The surface that the binder covers is built mostly from one continuous stretch of the target's chain: the end of a strand, the loop after it and the first turn of the next helix. A second helix and a short loop add to its edges. The patch is mixed, with aromatic rings and a proline beside both acidic and basic side chains. The target is a thiol-disulfide isomerase/thioredoxin from Actinomycetes, and the sequence used may be one domain of it.

Target sequence: MTPRLQLMTREGCHLCEEAAATLAQLAAEAGLEPPESIDVDADPETQAEFGDRVPVVLLDGREHSYFAVDVPRLRRDLG

The binder is a nanobody, a single antibody domain that binds mainly through three loops, CDR1, CDR2 and CDR3, held on a framework. Its residues are numbered sequentially along the chain shown.

Starting binder sequence: QVQLQESGGGLVQPGGSLRLSCAASGSISSFDVMGWYRQAPGKQRELVAAISSSGYTGYADSVKGRFTISRDNAKNTVYLQMNSLKPEDTAVYYCTADRIGYNIRYWGQGTQVTVSS

Here is the predicted structure of the unmutated complex.
């Protein structure tokens, strides 16, 4: 089963680490599976699609925000 | 359609400050994320700061602690306060606004920032 929350990430990205921690907390609060992290540099198509703005937050396979986690909006959309 | 107009660029000495403005022709509250990219000659364009509709922000490591993005919904304007500027910050700075659910991104025309002695 694919988790509802996914995060597009890159190795060595401190902002990605911060976003991952935030998403893990929100997933736990909402009773969801832990977010899936996807390395954009492991796949050329993923790098081309998301690589210029990592971290990218996906909710149910759809882009929700990038660079910053929109915490109030995500809580609303999860609720 | 929405137009974005950057202003506030210029020439500044290292250690100096500039404030970039991005005025939108329509309400900025309808955008999920607004941000600033920059591109130096011969380099790839890079995202340096973004702000969500709720005011949550993110910064590239290279500018964190020196740059601040903010928004003023009443003026339909997003700002980038740039402090402690370095020659490495020299670039054309572009404002962006996204309606992510509609896969729509608007770009400004860019404003030049040059940091030199």
């Amino acid at each position: 089963m694919t988790p509802r929350l996914q995060l597009m990430t890159r190795e060595g990205c401190h902002l990605c680490e911060e976003a991952a921690a935030t998403l893990a907390q929100l997933a736990a609060e909402a009773g969801l599976e832990p977010p899936e992290s996807i390395d954009v540099d492991a796949d050329p198509e993923t790098q081309a699609e998301f690589g210029d703005r990592v971290p990218v937050v996906l909710l149910d396979g759809r882009e929700h925000s990038y660079f910053a986690v929109d915490v109030p909006r995500l809580r609303r959309d999860l609720g | 359609q929405v137009q974005l107009q950057e202003s506030g660029g210029g020439l500044v000495q290292p250690g100096g400050s500039l404030r970039l403005s991005c005025a939108a022709s329509g309400s900025i509250s309808s955008f999920d994320v607004m941000g600033w990219y920059r591109q130096a000659p011969g380099k790839q364009r890079e995202l340096v700061a973004a702000i969500s509709s709720s005011g949550y922000t993110g910064y590239a490591d290279s500018v964190k602690g020196r740059f601040t993005i903010s928004r003023d919904n009443a003026k339909n304007t997003v700002y980038l306060q740039m402090n402690s500027l370095k020659p490495e910050d020299t670039a054309v700075y572009y404002c962006t606004a996204d309606r992510i659910g509609y896969n729509i991104r608007y770009w400004g025309q860019g404003t030049q920032v040059t940091v030199s002695s």

Every structure here, and the direction of every change in binding, is computed; no experiment has confirmed any of it.

On the target, the central stretch runs from E63 to R73, with Y66 and F67 near its middle. H14, L15 and E18 lie on the second helix, D52 and R53 on the short loop. In the starting design, CDR1 reaches Y66 and R73, CDR2 lies along F67 to P72, and CDR3 covers E63 to Y66. Framework residue K64 forms a salt bridge with the target's E18. This design is the first current lead, and each trial edits whichever design leads at that point.

What happens when a CDR2 tyrosine becomes histidine and a CDR3 aspartate becomes glycine, as Y56H/D98G? The pair is predicted to impair binding severely, so the starting design stays the current lead. Y56 had packed against the target's V71 and P72, while D98 had packed on Y66 and hydrogen-bonded to it. With both edits, the model finds no pose it can trust, so the contacts cannot say which change matters more.

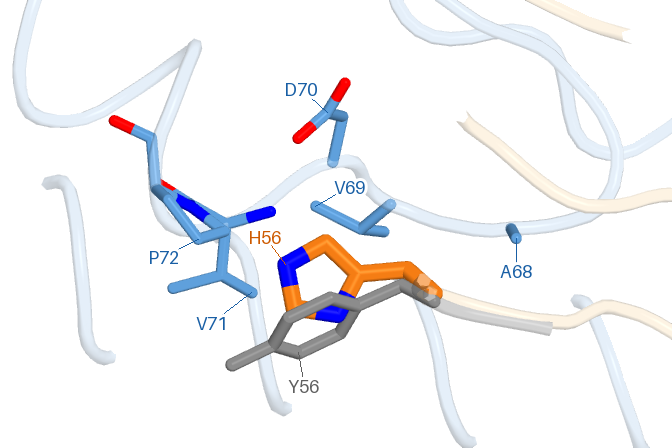
The Y56H edit laid onto the earlier design's pose, with the old side chain in gray, the new one in orange and target residues A68 to P72 in blue. Throughout, dashed lines are the polar contacts of just the one model drawn; only those that persist from model to model count as bonds in the text.

Can asparagine replace valine in CDR1, as V33N? Yes: predicted binding is improved, and V33N is carried forward. V33 only packed on the target's Y66. N33 keeps that packing and adds a hydrogen bond from its side chain to the backbone of Y66, and nearby S52 gains one to D70. A likely reason is that a polar side chain can use a backbone group that valine has to leave unpaired.

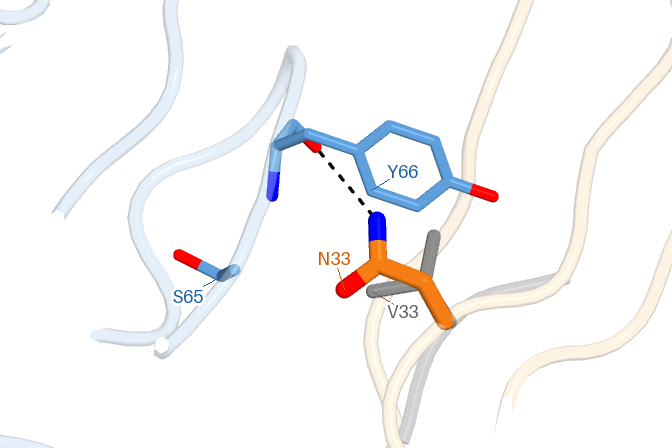
The V33N edit beside target residues S65 and Y66.

How does CDR2 respond to two longer side chains at once, A50M/S52K? Predicted binding is greatly reduced, and the current lead is kept. A50 had packed on the target's Y66 and F67, and S52 had packed on D70 and hydrogen-bonded to it. A lysine near an acidic residue looks attractive on paper, yet no reliable pose emerges. The added bulk may be hard to fit, but the trial cannot separate the two edits.

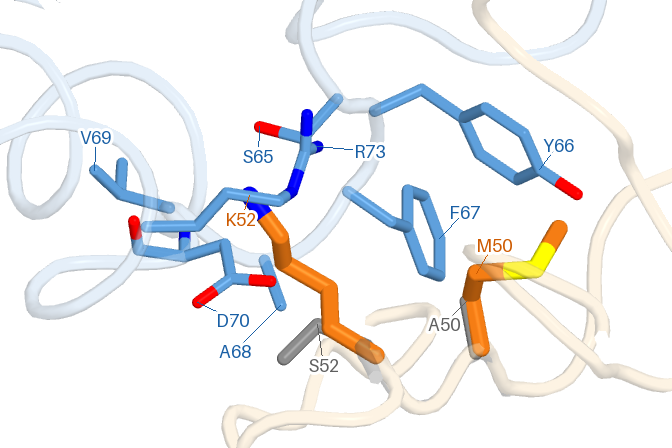
The A50M and S52K edits laid onto the earlier design's pose, near target residues Y66, F67 and D70.

What if the same two positions take valine and tyrosine instead, as A50V/S52Y? This pair is predicted to improve binding and becomes the current lead. V50 keeps the packing on Y66 and F67. Y52 packs on S65 and D70, and its side chain hydrogen-bonds to the backbone of Y66, replacing the serine's bond to D70. There are costs: D32 loses a salt bridge with R73, and Y37 a hydrogen bond to D52. The wider reach of the tyrosine probably helps, though valine may share the credit.

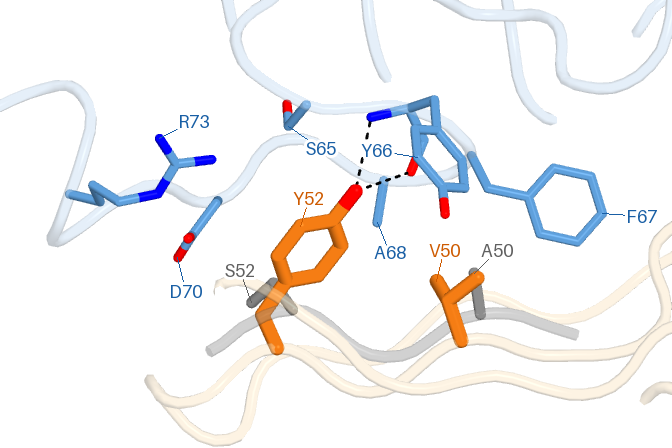
The A50V and S52Y edits among target residues S65, Y66, F67 and D70.

Does the design tolerate threonine in CDR1 together with leucine in CDR2, as D32T/Y56L? Predicted binding falls by a large margin, and both edits are dropped. T32 actually packs on R73, which D32 had only grazed. L56, however, has just faint contact with A68, V69 and V71, where Y56 had packed firmly on V71 and P72. The lost hold on P72 may contribute, but so may the loss of the aspartate's negative charge near R73.

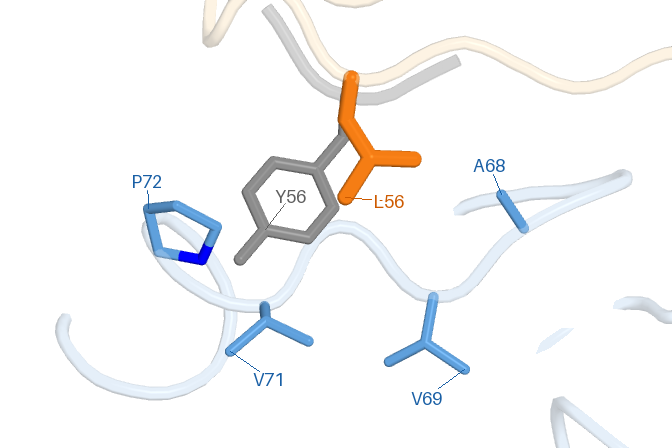
The Y56L edit near target residues A68, V69, V71 and P72.

What does the same leucine do beside a tryptophan further along CDR2, as Y56L/Y59W? The pair is predicted to impair binding, this time by a plain rather than a large margin, so the current lead stands. L56 now packs on D70 and again misses P72. W59 touches L15 and F67 as lightly as Y59 did. The contacts therefore point towards position 56, without proving that leucine alone is at fault.

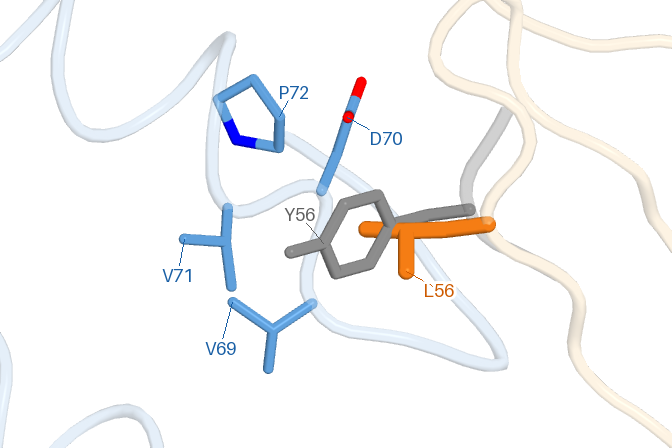
The Y56L edit, with target residues V69, D70, V71 and P72.

And isoleucine at that position, on its own, as Y56I? Predicted binding is improved, and I56 joins the current lead. It gives up V71 but packs on both D70 and P72. Isoleucine is nonpolar and more compact than tyrosine, which may suit the space beside the proline. Because this is a single edit, the predicted gain belongs to it alone.

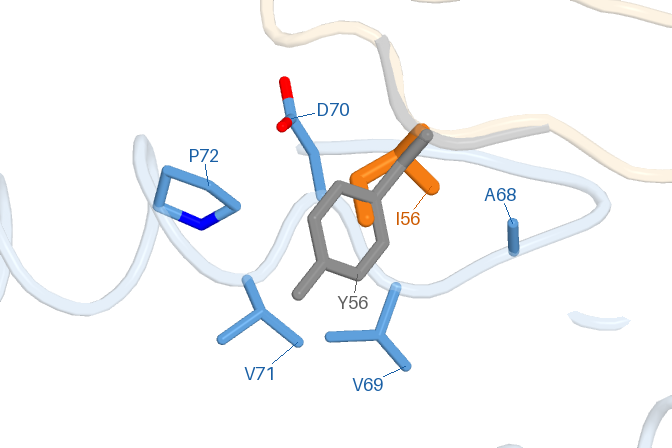
The Y56I edit against target residues D70, V71 and P72.

Can CDR2 go back to serine at position 52 while G58 becomes asparagine, as Y52S/G58N? The model predicts a large loss of binding, and the current lead is unchanged. Y52 had packed on S65 and D70 and bonded to the backbone of Y66; G58 had only brushed F67 and A68. No dependable pose remains. Serine is much smaller than tyrosine, but the asparagine may be equally to blame.

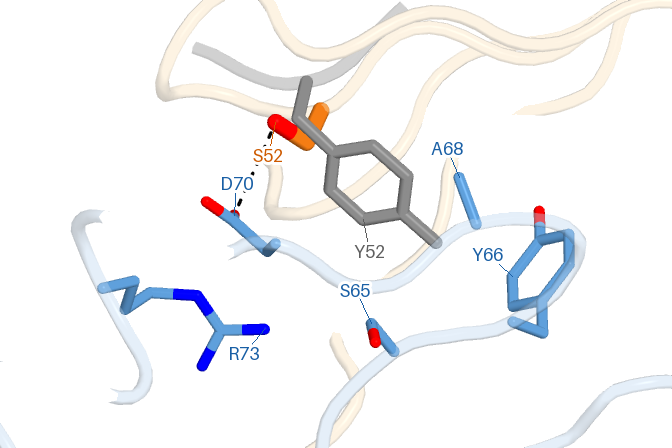
The Y52S edit near target residues S65, Y66 and D70.

What does D98G do by itself? Predicted binding is greatly reduced, so D98 stays. G98 has no steady contact with the target, whereas D98 had both packed on Y66 and hydrogen-bonded to it. N33 and R105 pick up packing on Y66, evidently without making up the loss. Glycine has no side chain with which to replace either contact. This single edit also shows that losing D98 is enough for a large predicted drop, leaving the effect of Y56H in the first trial unknown.

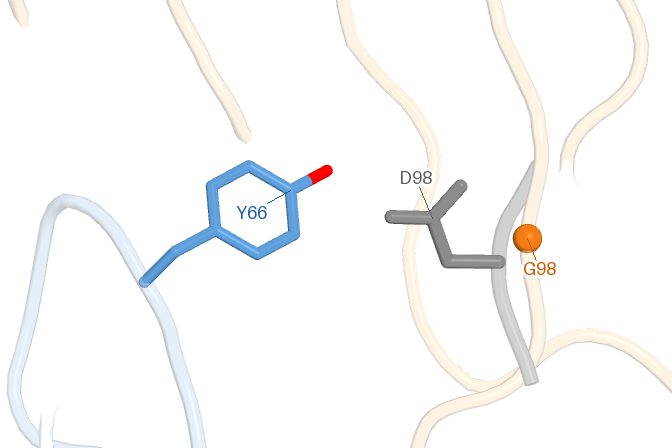
The D98G edit facing target residue Y66.

Does a longer acid serve at position 98 when methionine replaces isoleucine in CDR2, as I56M/D98E? This pair is predicted to impair binding severely and is not kept. M56 still packs on D70 and P72. E98 still packs on Y66 and hydrogen-bonds to it, but now sits close to the target's E63, which carries the same charge. V50 loses its packing on Y66, and R105 its hydrogen bond there. Repulsion between the two acids is a plausible cause, although methionine's part is not isolated.

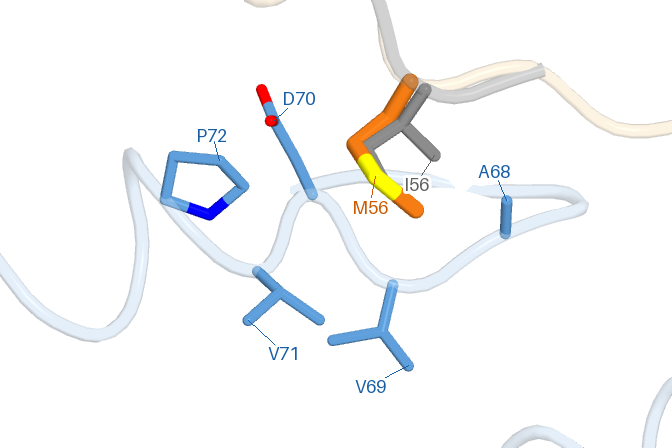
The I56M edit beside target residues D70, V71 and P72.

Does a positive charge matter at position 59 in CDR2, as Y59R? Predicted binding is essentially unchanged, and the current lead keeps Y59. Arginine grazes L15 and F67 just as tyrosine did. With so little contact before or after, the side chain here probably has little influence.

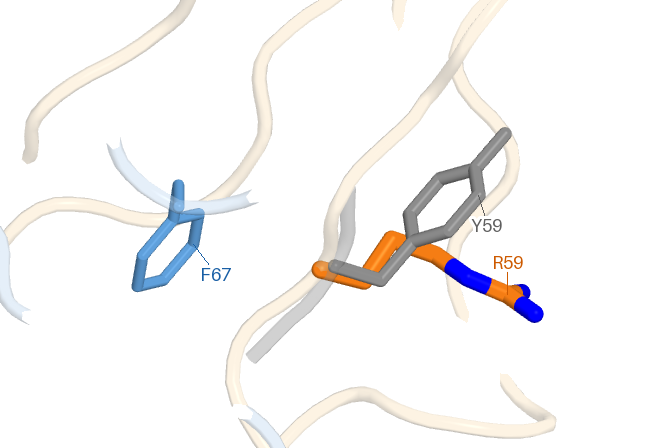
The Y59R edit near target residue F67.

What if CDR1 returns to valine and CDR2 to serine, as N33V/Y52S? Predicted binding is reduced, and neither edit is carried forward. V33 packs on Y66 but loses the hydrogen bond N33 made to it. S52 keeps only packing on D70, giving up S65 and the bond to the backbone of Y66. Y37 gains a hydrogen bond to D52, and packing on it, which does not rescue the design. Fewer polar links to Y66 may explain the drop, but the two losses cannot be weighed separately.

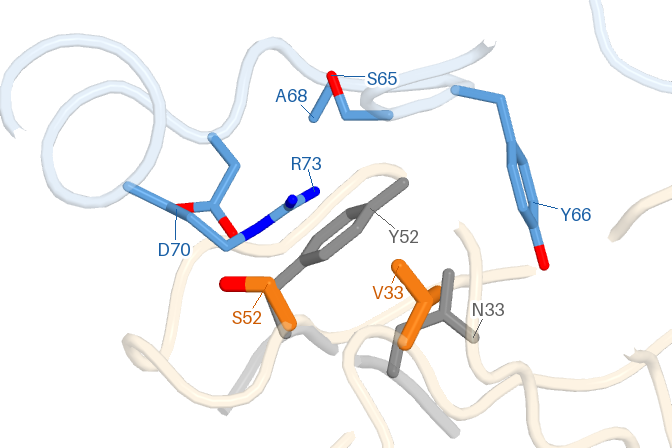
The N33V and Y52S edits around target residues S65, Y66 and D70.

Could a greasy side chain replace the acid in CDR3, as D98I? The single edit brings a large predicted loss of binding, and D98 is retained. I98 still packs on Y66 but cannot form the hydrogen bond. R105 exchanges its own bond to Y66 for a salt bridge with D52. Packing alone, it seems, does not replace the aspartate's polar contact.

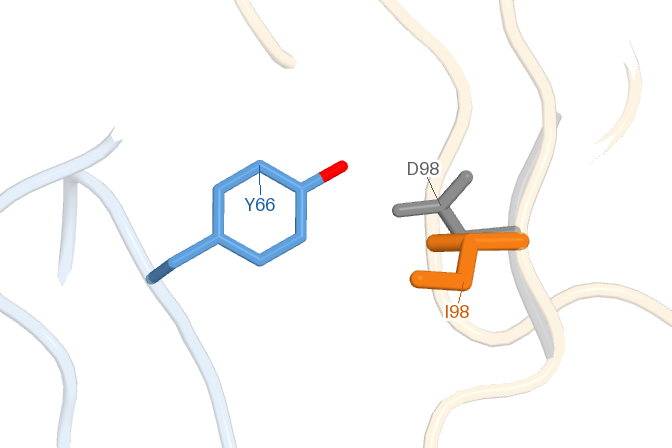
The D98I edit facing target residue Y66.

How does the design respond to methionine in CDR2 and lysine in CDR3, as Y59M/R105K? Predicted binding is improved, and both edits enter the current lead. M59 grazes L15 and F67 as before. R105 had bonded to Y66 but sat close to R53, another positive charge; K105 only skims Y66, and that close clash of charges is gone. D61 also gains packing on H14. Relief from repulsion is one possible reason, but the gain belongs to the pair.

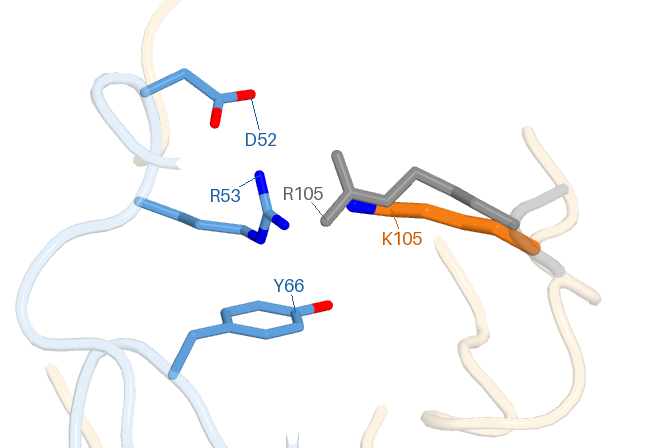
The R105K edit near target residues D52, R53 and Y66.

What does the hydroxyl of Y52 contribute, if Y52F removes it alone? Predicted binding is reduced, so tyrosine stays. F52 still packs on S65 and D70 and even adds A68, but the hydrogen bond to the backbone of Y66 disappears. Around it, N33 loses its hydrogen bond to Y66 and D32 loses both its packing on R73 and its salt bridge with it. Since the ring remains, the missing hydroxyl is the likely source of the loss.

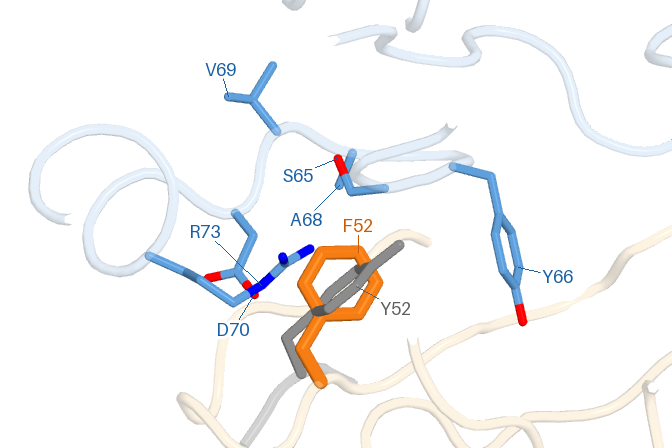
The Y52F edit beside target residues S65, Y66, A68 and D70.

Can asparagine take that place while proline enters CDR3, as Y52N/I100P? The pair is predicted to impair binding, and the current lead holds. N52 packs only on D70, and P100 only on H64, where I100 had covered E63, H64 and Y66. The backbone of G101 gains a hydrogen bond to the backbone of E63, but D32 again lets go of R73. Both new side chains are smaller and cover less, which may be why; their shares remain unknown.

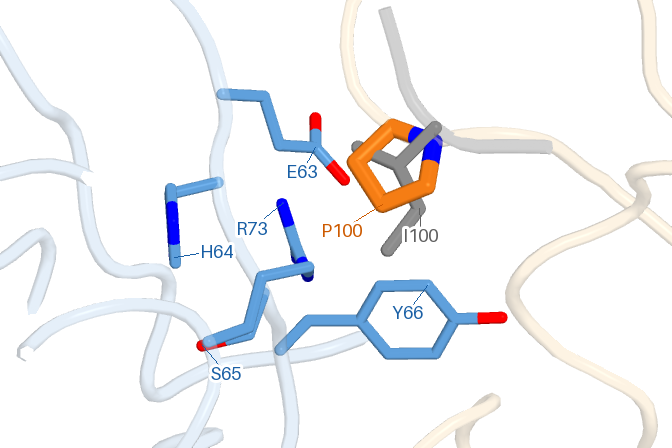
The I100P edit above target residues E63, H64 and Y66.

Is the CDR2 serine at position 54 needed, or will S54G do? Predicted binding is about the same, and the current lead keeps its serine. S54 hydrogen-bonds to D70 and packs on P72, while G54 has no steady contact at all. The contact list alone would suggest a loss, so it does not explain this result.

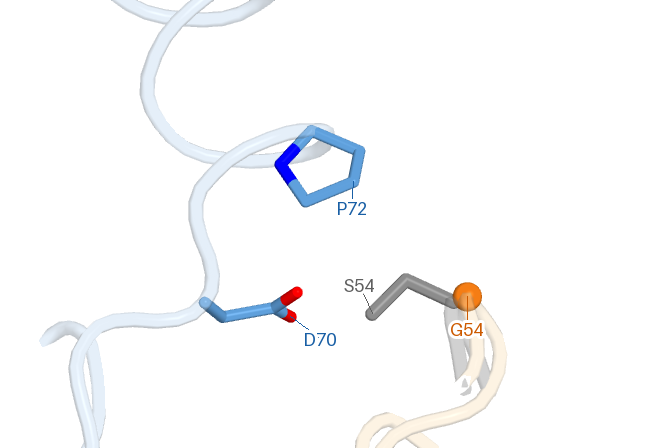
The S54G edit near target residues D70 and P72.

The best design overall is the one set by Y59M/R105K. It differs from the start by V33N, A50V, S52Y, Y56I, Y59M and R105K, and its predicted binding is far better than the starting design's.

Final binder sequence: QVQLQESGGGLVQPGGSLRLSCAASGSISSFDNMGWYRQAPGKQRELVAVIYSSGITGMADSVKGRFTISRDNAKNTVYLQMNSLKPEDTAVYYCTADRIGYNIKYWGQGTQVTVSS

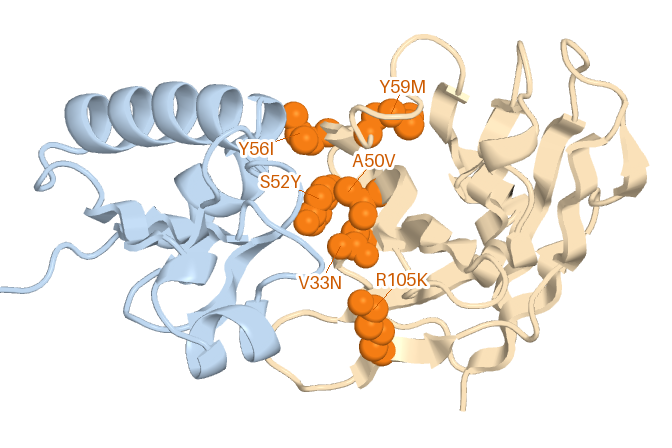
The whole final complex, with the target in pale blue, the binder in pale orange and the side chains that differ from the start as orange spheres.

What the predictions favor is a binder that grips Y66 with polar groups and packs around it. Position 98 wants aspartate: glycine and isoleucine each cause a large predicted loss alone, and glutamate fails in a pair. Position 33 favors asparagine over valine. Position 52 favors tyrosine, whose ring and hydroxyl both find partners; phenylalanine is predicted to be worse, as are the pairs carrying serine or asparagine.

Beside P72, position 56 favors isoleucine. Leucine, histidine and methionine appear only in losing pairs, so the case against them is weaker. Valine at 50 suits Y66 and F67, though it was tested only alongside Y52. I100 covers E63, H64 and Y66, and proline there is doubtful. D32 facing R73 and K64 facing E18 pair opposite charges and seem worth keeping, though neither has been tested alone.

Positions 54 and 59 look more forgiving. The things to avoid are losing the polar contacts with Y66, shrinking the side chain at 52, and, more tentatively, placing an acid near E63 or a base near R53.